The binder covered a patch on a bacterial nucleotidyltransferase domain-containing protein where a helix, a strand and neighbouring loops met. The helix displayed alanines and methionines alongside an arginine and a glutamate, and the strand and loops added further charged and hydrophobic side chains.

Target sequence: MANGWSRCCGSDWVVAELDLSQLCLDPRRLAMVQGILRRLLPRSEVWAYGSRITGLSHEASDLDLVARNPDDPNREQPGVAAARMAFMESGLPLRVDLRDWARLPDSFRREIQQGHVVLQIPGRRDDSGVFHVP

The starting design was a 65-residue, three-helix minibinder: QSKAERYVEMLLDDIVWMRERGYSKEEIKDNLRYMIDDVRDYMREHGAELDAEALYEYLERIVDQ

Backbone model:
Amino acid sequence: MANGWSRCCGSDWVVAELDLSQLCLDPRRLAMVQGILRRLLPRSEVWAYGSRITGLSHEASDLDLVARNPDDPNREQPGVAAARMAFMESGLPLRVDLRDWARLPDSFRREIQQGHVVLQIPGRRDDSGVFHVP
Amino acid sequence: QSKAERYVEMLLDDIVWMRERGYSKEEIKDNLRYMIDDVRDYMREHGAELDAEALYEYLERIVDQ
């Protein structure tokens, strides 16, 4: 808990520390991914799954992500298409495969539930209604 | 390679991805419609237009192959 504080603590935000120890991705690429997600999907919970979680990845393996609507995971998450375009244009040397949880078949959802890490939790709204992301 | 060409290539890859995961042809077409409409809406908000029907018709034929 204590190690989860962000540099934005002066704004009364408390950010829970995410356990990314199972995610096989170097810190620079991770930071680029997190930056795009914060900008384009600030209201989303985002999970990472696939070979980079299971230990079966190599340097060129896809980064498999799914965005989940925090109000209702069976509802589509606006902004997923824009985020996919941003990843395509980002210059990252790996493919980021971002999907919408609400559009996945049930069998695949069950597979992801069995093996994932939470890469992003939804930001909190401030008094102006603007979401703030850690 | 233009942004439009990269977007089409991404959607072609999505068709393969969905086939590999057991989506039916109708499910693939539904998902393509949703994704194309979402991008069109995004582009409109930024002052650009996407011929979503032409793109959908092109990809629909590929799904049917």
């Amino acid at each position: 808990m204590a190690n989860g504080w962000s540099r934005c603590c002066g704004s009364d935000w408390v950010v829970a520390e995410l356990d990314l120890s199972q995610l096989c991705l170097d810190p620079r690429r991770l930071a680029m991914v997190q930056g795009i997600l914060r900008r384009l999907l600030p209201r989303s919970e985002v999970w990472a799954y696939g070979s980079r979680i299971t230990g079966l990845s190599h340097e060129a393996s896809d980064l498999d992500l799914v965005a989940r609507n925090p109000d209702d995971p069976n509802r589509e998450q606006p902004g997923v298409a824009a985020a996919r375009m941003a990843f395509m244009e980002s210059g990252l040397p790996l493919r980021v495969d971002l999907r919408d949880w609400a559009r996945l078949p049930d069998s695949f959802r069950r597979e992801i539930q069995q093996g994932h890490v939470v890469l992003q939790i939804p930001g909190r709204r401030d008094d102006s209604g603007v979401f703030h992301v850690p | 390679q233009s942004k439009a060409e990269r977007y089409v290539e991404m959607l072609l890859d999505d068709i393969v991805w969905m086939r590999e995961r057991g989506y039916s042809k109708e499910e693939i077409k539904d998902n393509l419609r949703y994704m194309i409409d979402d991008v069109r809406d995004y582009m409109r908000e930024h002052g650009a237009e996407l011929d979503a029907e032409a793109l959908y018709e092109y990809l629909e034929r590929i799904v049917d192959q």

All structures and changes in binding were computational predictions, and none was confirmed by measurement. Each mutant was made from and compared with the current lead, initially the starting design. Replacements refer to the binder, and residues numbered above 65 always belong to the target.

## Mutant 1: K3E/M10F

By the model, K3E/M10F was much less likely to bind than the starting design. On the binder's first helix, Lys3 had formed a salt bridge with target Glu89, whereas Glu3 put a like charge beside it. Met10 had rested against target Arg84, but Phe10 lay against Met88 and Arg95. Charge repulsion, the rigid ring or both may have been responsible.

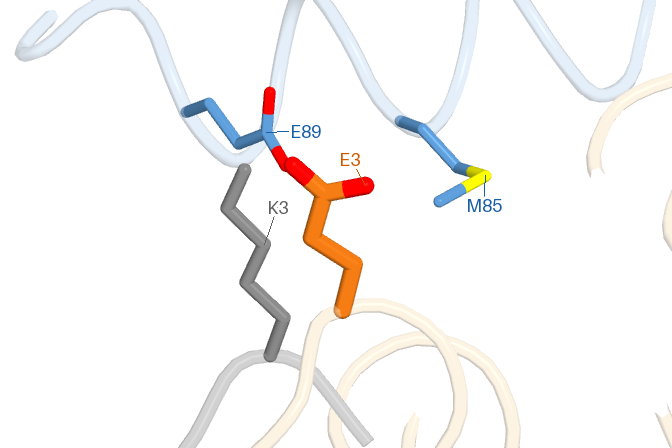
K3E is shown near target Met85 and Glu89, with the old side chain gray, the new one orange and target residues blue. Only one of the repeated predictions is pictured each time, with dashes for its possible hydrogen bonds; a bond that most other predictions lack is treated as absent in the text.

## Mutant 2: N31Q/Y34H

N31Q/Y34H, on the second helix, lowered the predicted likelihood of binding. Asn31 had hydrogen-bonded to target Arg103, and the longer Gln31 bonded to that residue's backbone. Tyr34 had touched Glu76 and Arg103, while His34 reached only Arg103, suggesting that the smaller ring covered these loops less well.

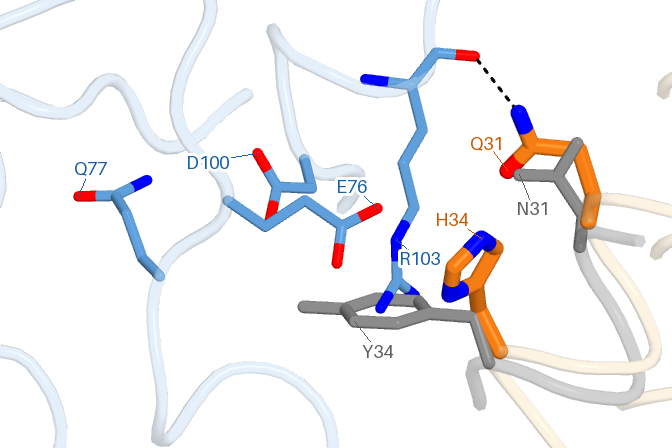
Y34H and N31Q are shown with target Glu76, Gln77, Asp100 and Arg103.

## Mutant 3: Y7V/M10Y

The model also rated Y7V/M10Y less likely to bind. On the first helix, Val7 settled against target Met85, which Tyr7 had only grazed. Tyr10, like phenylalanine earlier, left Arg84 for Met88, and binder Trp17 lost its hydrogen bond to Asp97. Flexible methionine may have fitted position 10 better than a ring.

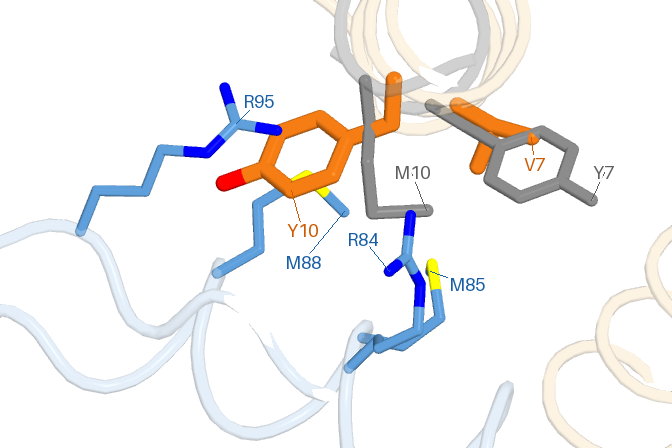
M10Y and Y7V appear beside target Arg84, Met85, Met88 and Arg95.

## Mutant 4: K3R/D30S

K3R/D30S was predicted to be more likely to bind and became the current lead. Arg3 kept the salt bridge to target Glu89. On the second helix, Asp30 had scarcely reached target Arg103, but the hydroxyl-bearing Ser30 hydrogen-bonded to it. Either that bond or arginine's broader charged group could have helped.

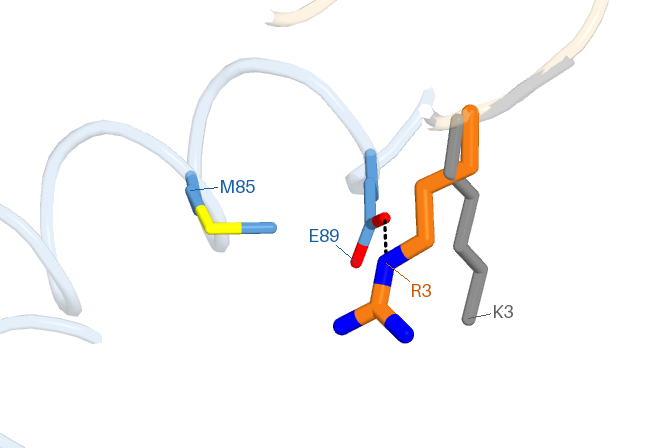
K3R is shown with target Met85 and Glu89.

## Mutant 5: R21H/Y42V/Y58F

With R21H/Y42V/Y58F, binding became less likely in the model. His21 sat against target Phe108, which Arg21 had only brushed, and position 58, on the third helix, made no consistent target contact in either form. On the second helix, Tyr42 had touched target Leu40 and Ala82, whereas Val42 touched Ala81 and Ala82. Binder Tyr34 and Asp38 also lost hydrogen bonds to the backbone of Gln77 and Gly79, respectively. Valine's shorter reach was a plausible cause.

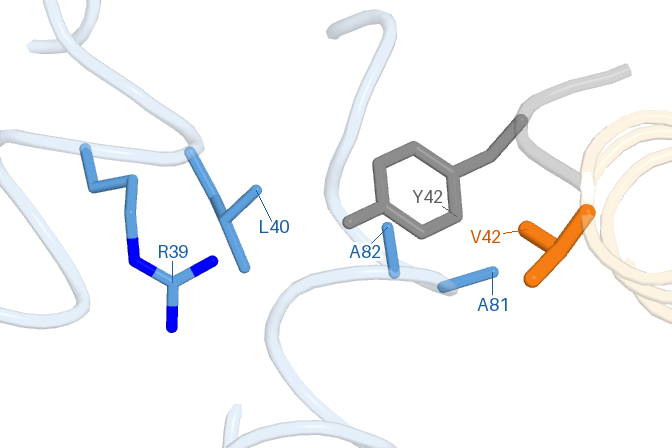
Y42V is shown among target Arg39, Leu40, Ala81 and Ala82.

## Mutant 6: Y23L/Y34F

Y23L/Y34F was computed to be less likely to bind. Leu23, in the loop after the first helix, kept tyrosine's contact with target Pro105 but lost its hydrogen bond to the Arg103 backbone. Phe34 stayed on Glu76, giving up Arg103 and a hydrogen bond to the Gln77 backbone. Removing the tyrosine hydroxyls probably contributed, though neither was tested alone.

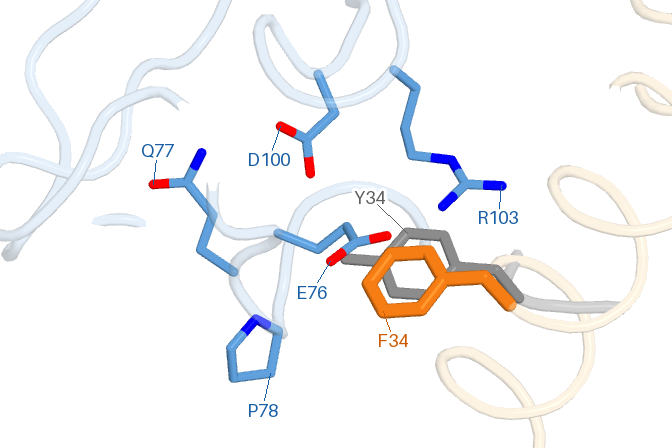
Y34F appears with target Glu76, Gln77, Pro78, Asp100 and Arg103.

## Mutant 7: R21H/D38G/M43F

R21H/D38G/M43F raised the modelled likelihood of binding and was carried forward. His21 again met target Phe108, and Phe43 reached Met85, where Met43 had made no lasting contact. Gly38 gave up aspartate's hydrogen bonds to the backbone of Gly79, Val80 and Ala81, yet nearby binder Tyr34 and Met35 gained contact with Asp100 and Arg84, respectively. Closer packing along the second helix may have outweighed the lost bonds.

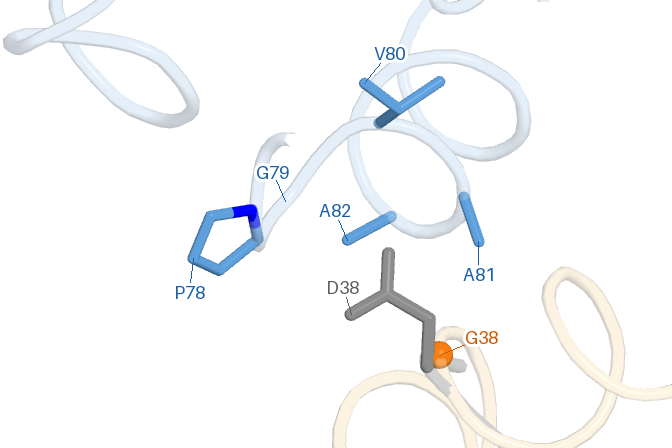
D38G is shown beside the target stretch from Pro78 to Ala82.

## Mutant 8: S30W/G38T

S30W/G38T left the predicted likelihood of binding about the same, so the current lead stayed. Trp30 traded serine's hydrogen bonding to target Arg103 for packing against Glu76 and Arg103. Thr38 touched Pro78, where glycine had only skimmed Ala81 and Ala82. Binder Tyr34 lost its bonds to Gln77 and Asp100, so added packing may have offset lost polar contacts.

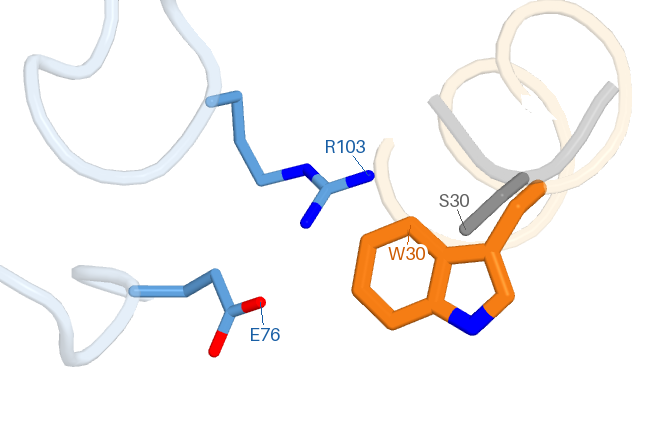
S30W is shown with target Glu76 and Arg103.

## Mutant 9: R3Q/R6E

The model found R3Q/R6E far less likely to bind. Binder Arg3 and Arg6, a helical turn apart, had each paired with the negative charge of target Glu89. Gln3 offered a neutral hydrogen bond instead, and Glu6 retained only the Met88 contact. This end of the helix seemed to need some positive charge.

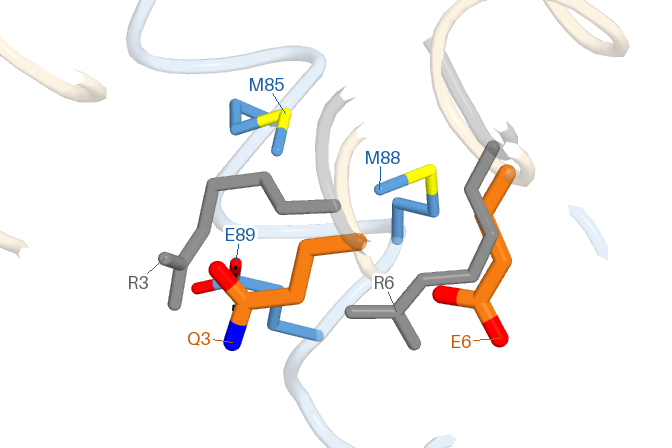
R3Q and R6E appear beside target Met85, Met88 and Glu89.

## Mutant 10: M10D/Y42V

Binding was predicted to be much less likely for M10D/Y42V. In the current lead, Met10 lay against target Arg84 and Met88, while Tyr42 covered Ala82, Met85 and Ala86 and hydrogen-bonded to Glu89. The mutant could not be placed reliably, so its contacts were unknown. A charged aspartate and a short valine presumably covered this largely nonpolar face poorly.

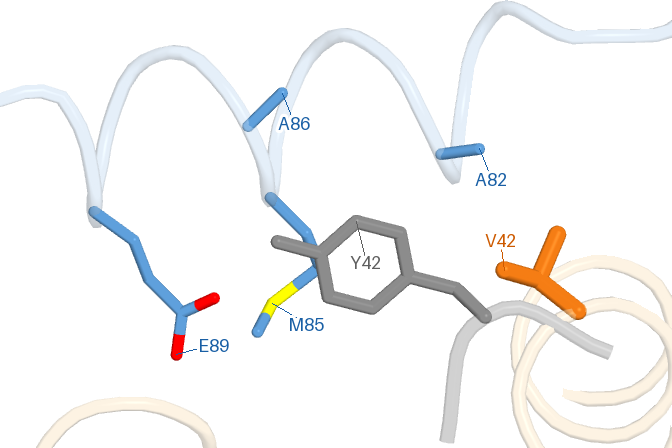
Y42V is shown near target Ala82, Met85, Ala86 and Glu89, with the mutant laid onto the earlier design's pose.

## Mutant 11: Y23A/Y42W

Y23A/Y42W sharply reduced the computed likelihood of binding. Ala23 lost the hydrogen bond to the target's Arg103 backbone and hardly reached Pro105. Trp42 kept most of tyrosine's packing but not its bond to Glu89. The stripped loop contact looked the likelier cause, although the replacements were not separated.

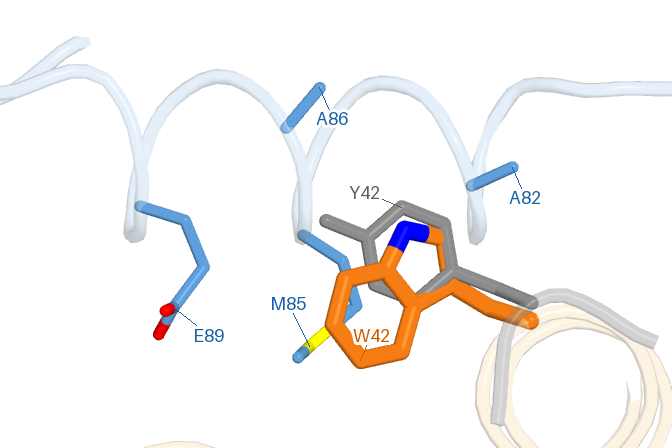
Y42W is shown with target Ala82, Met85, Ala86 and Glu89.

## Mutant 12: R3Y/G38L

R3Y/G38L was less likely to bind, by the model. Tyr3 added contact with target Met88 but exchanged the Glu89 salt bridge for a hydrogen bond, and binder Arg6 lost its bridge too. Unlike glycine, Leu38 pressed against Pro78 and Ala81, while binder Tyr34 lost its bonds to Gln77 and Asp100. The extra packing apparently did not repay these polar losses.

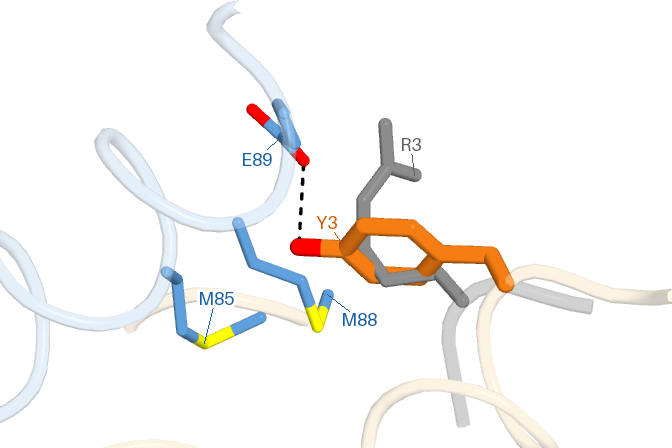
R3Y appears with target Met85, Met88 and Glu89.

## Mutant 13: R3D/R6I/N31K

The predicted likelihood of binding fell steeply with R3D/R6I/N31K, and the binder adopted a different pose. Positions 3 and 6 left target Glu89, with Asp3 pairing with Arg99 and Ile6 touching Pro105. Position 31 left Arg103, its new lysine pairing with Glu89. The rearranged charges may have undermined the original orientation.

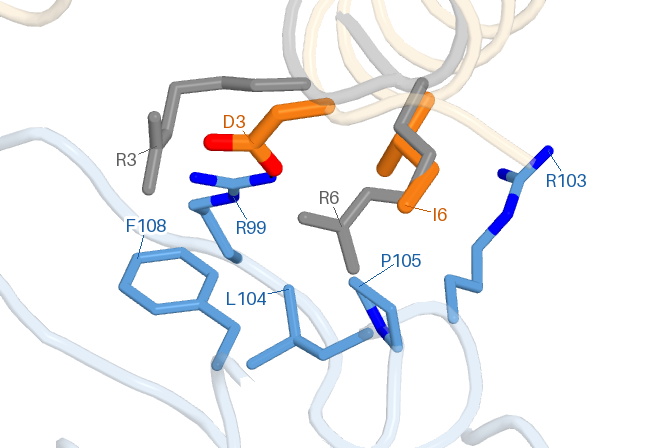
R6I and R3D are shown near target Arg99, Arg103, Leu104, Pro105 and Phe108, with the old binder laid onto the new pose.

## Mutant 14: R3Y/Y42L

R3Y/Y42L came out far less likely to bind in the model. Tyr3 again hydrogen-bonded to target Glu89, and the salt bridges from positions 3 and 6 disappeared. Leu42 kept Ala82 and Met85 but, unlike tyrosine, did not reach Glu89. Weakening that glutamate's contacts from both helices may explain the large drop.

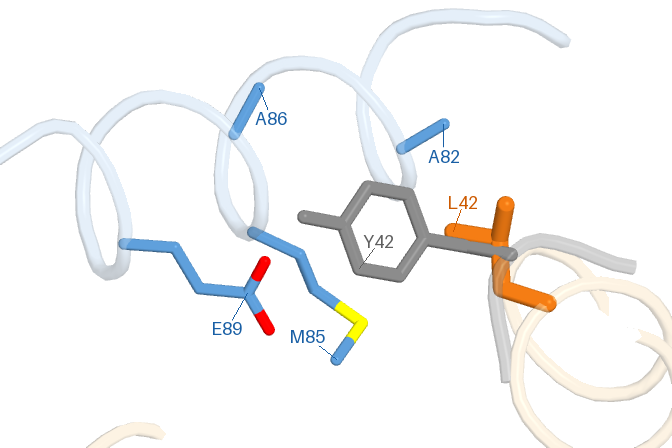
Y42L is shown beside target Ala82, Met85, Ala86 and Glu89.

## Mutant 15: S2T/Y7V

The model judged S2T/Y7V more likely to bind, making it the current lead. Neither serine nor threonine at position 2, just before the first helix, engaged the target consistently, and Val7 touched Met85 as Tyr7 had. Some packing was lost elsewhere, so the contacts did not explain the gain. The result did cast suspicion on M10Y in mutant 3.

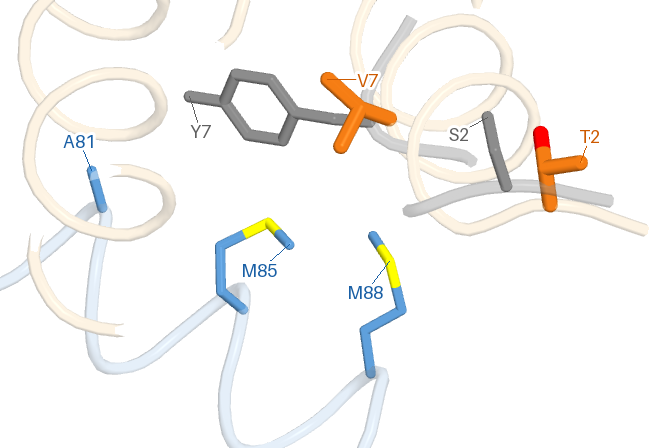
Y7V and S2T appear with target Ala81, Met85 and Met88.

## Mutant 16: R3E/Y42W

R3E/Y42W was predicted to be about as likely to bind as the current lead and was not kept. Glu3 replaced the salt bridge with a like charge near target Glu89, and Trp42 held Ala82 and Met85 but lost Glu89. The contacts did not account for this tolerance, though the retained binder Arg6 may have compensated. Neither Glu3 nor Trp42 could therefore be assumed to have caused the earlier large drops.

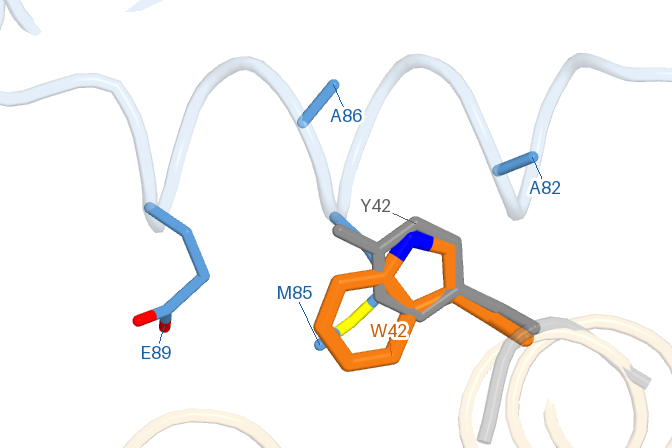
Y42W is shown against target Ala82, Met85, Ala86 and Glu89.

## What the predictions favored

The best design was mutant 15, which carried S2T/K3R/Y7V/R21H/D30S/D38G/M43F and was, by the model, far more likely to bind than the start, with a confidently predicted interface.

Final sequence: QTRAERVVEMLLDDIVWMREHGYSKEEIKSNLRYMIDGVRDYFREHGAELDAEALYEYLERIVDQ

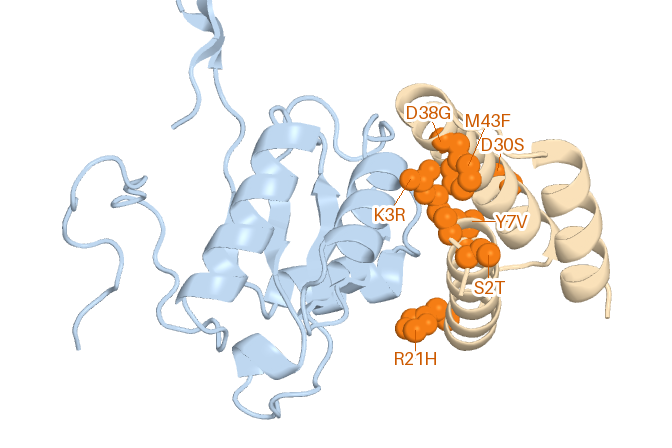
The final complex is shown with the target pale blue, the binder pale orange and side chains that differ from the start as orange spheres.

Along the target helix, the predictions favored nonpolar cover for Met85 and Met88 together with positive charge near Glu89. In the binder, that meant valine at 7, methionine at 10, a large aromatic residue at 42, preferably tyrosine, and arginines at 3 and 6, although Arg3 was dispensable in one setting.

Against the target loops, they favored binder Tyr23 and Tyr34, which combined packing with hydrogen bonds to the backbone. Ser30, His21, Gly38 and Phe43 arrived in favorable combinations, so none earned individual credit. Binder Asp13 paired with Arg95, Asp14 with Arg84 and Arg99, and Trp17 lay on Arg99, Leu104 and Phe108, but these positions were never varied.

With the caution that every replacement had company, the predictions argued against rings or aspartate at 10, valine or leucine at 42, replacing Tyr23 or Tyr34, and removing the positive charge from positions 3 and 6 together.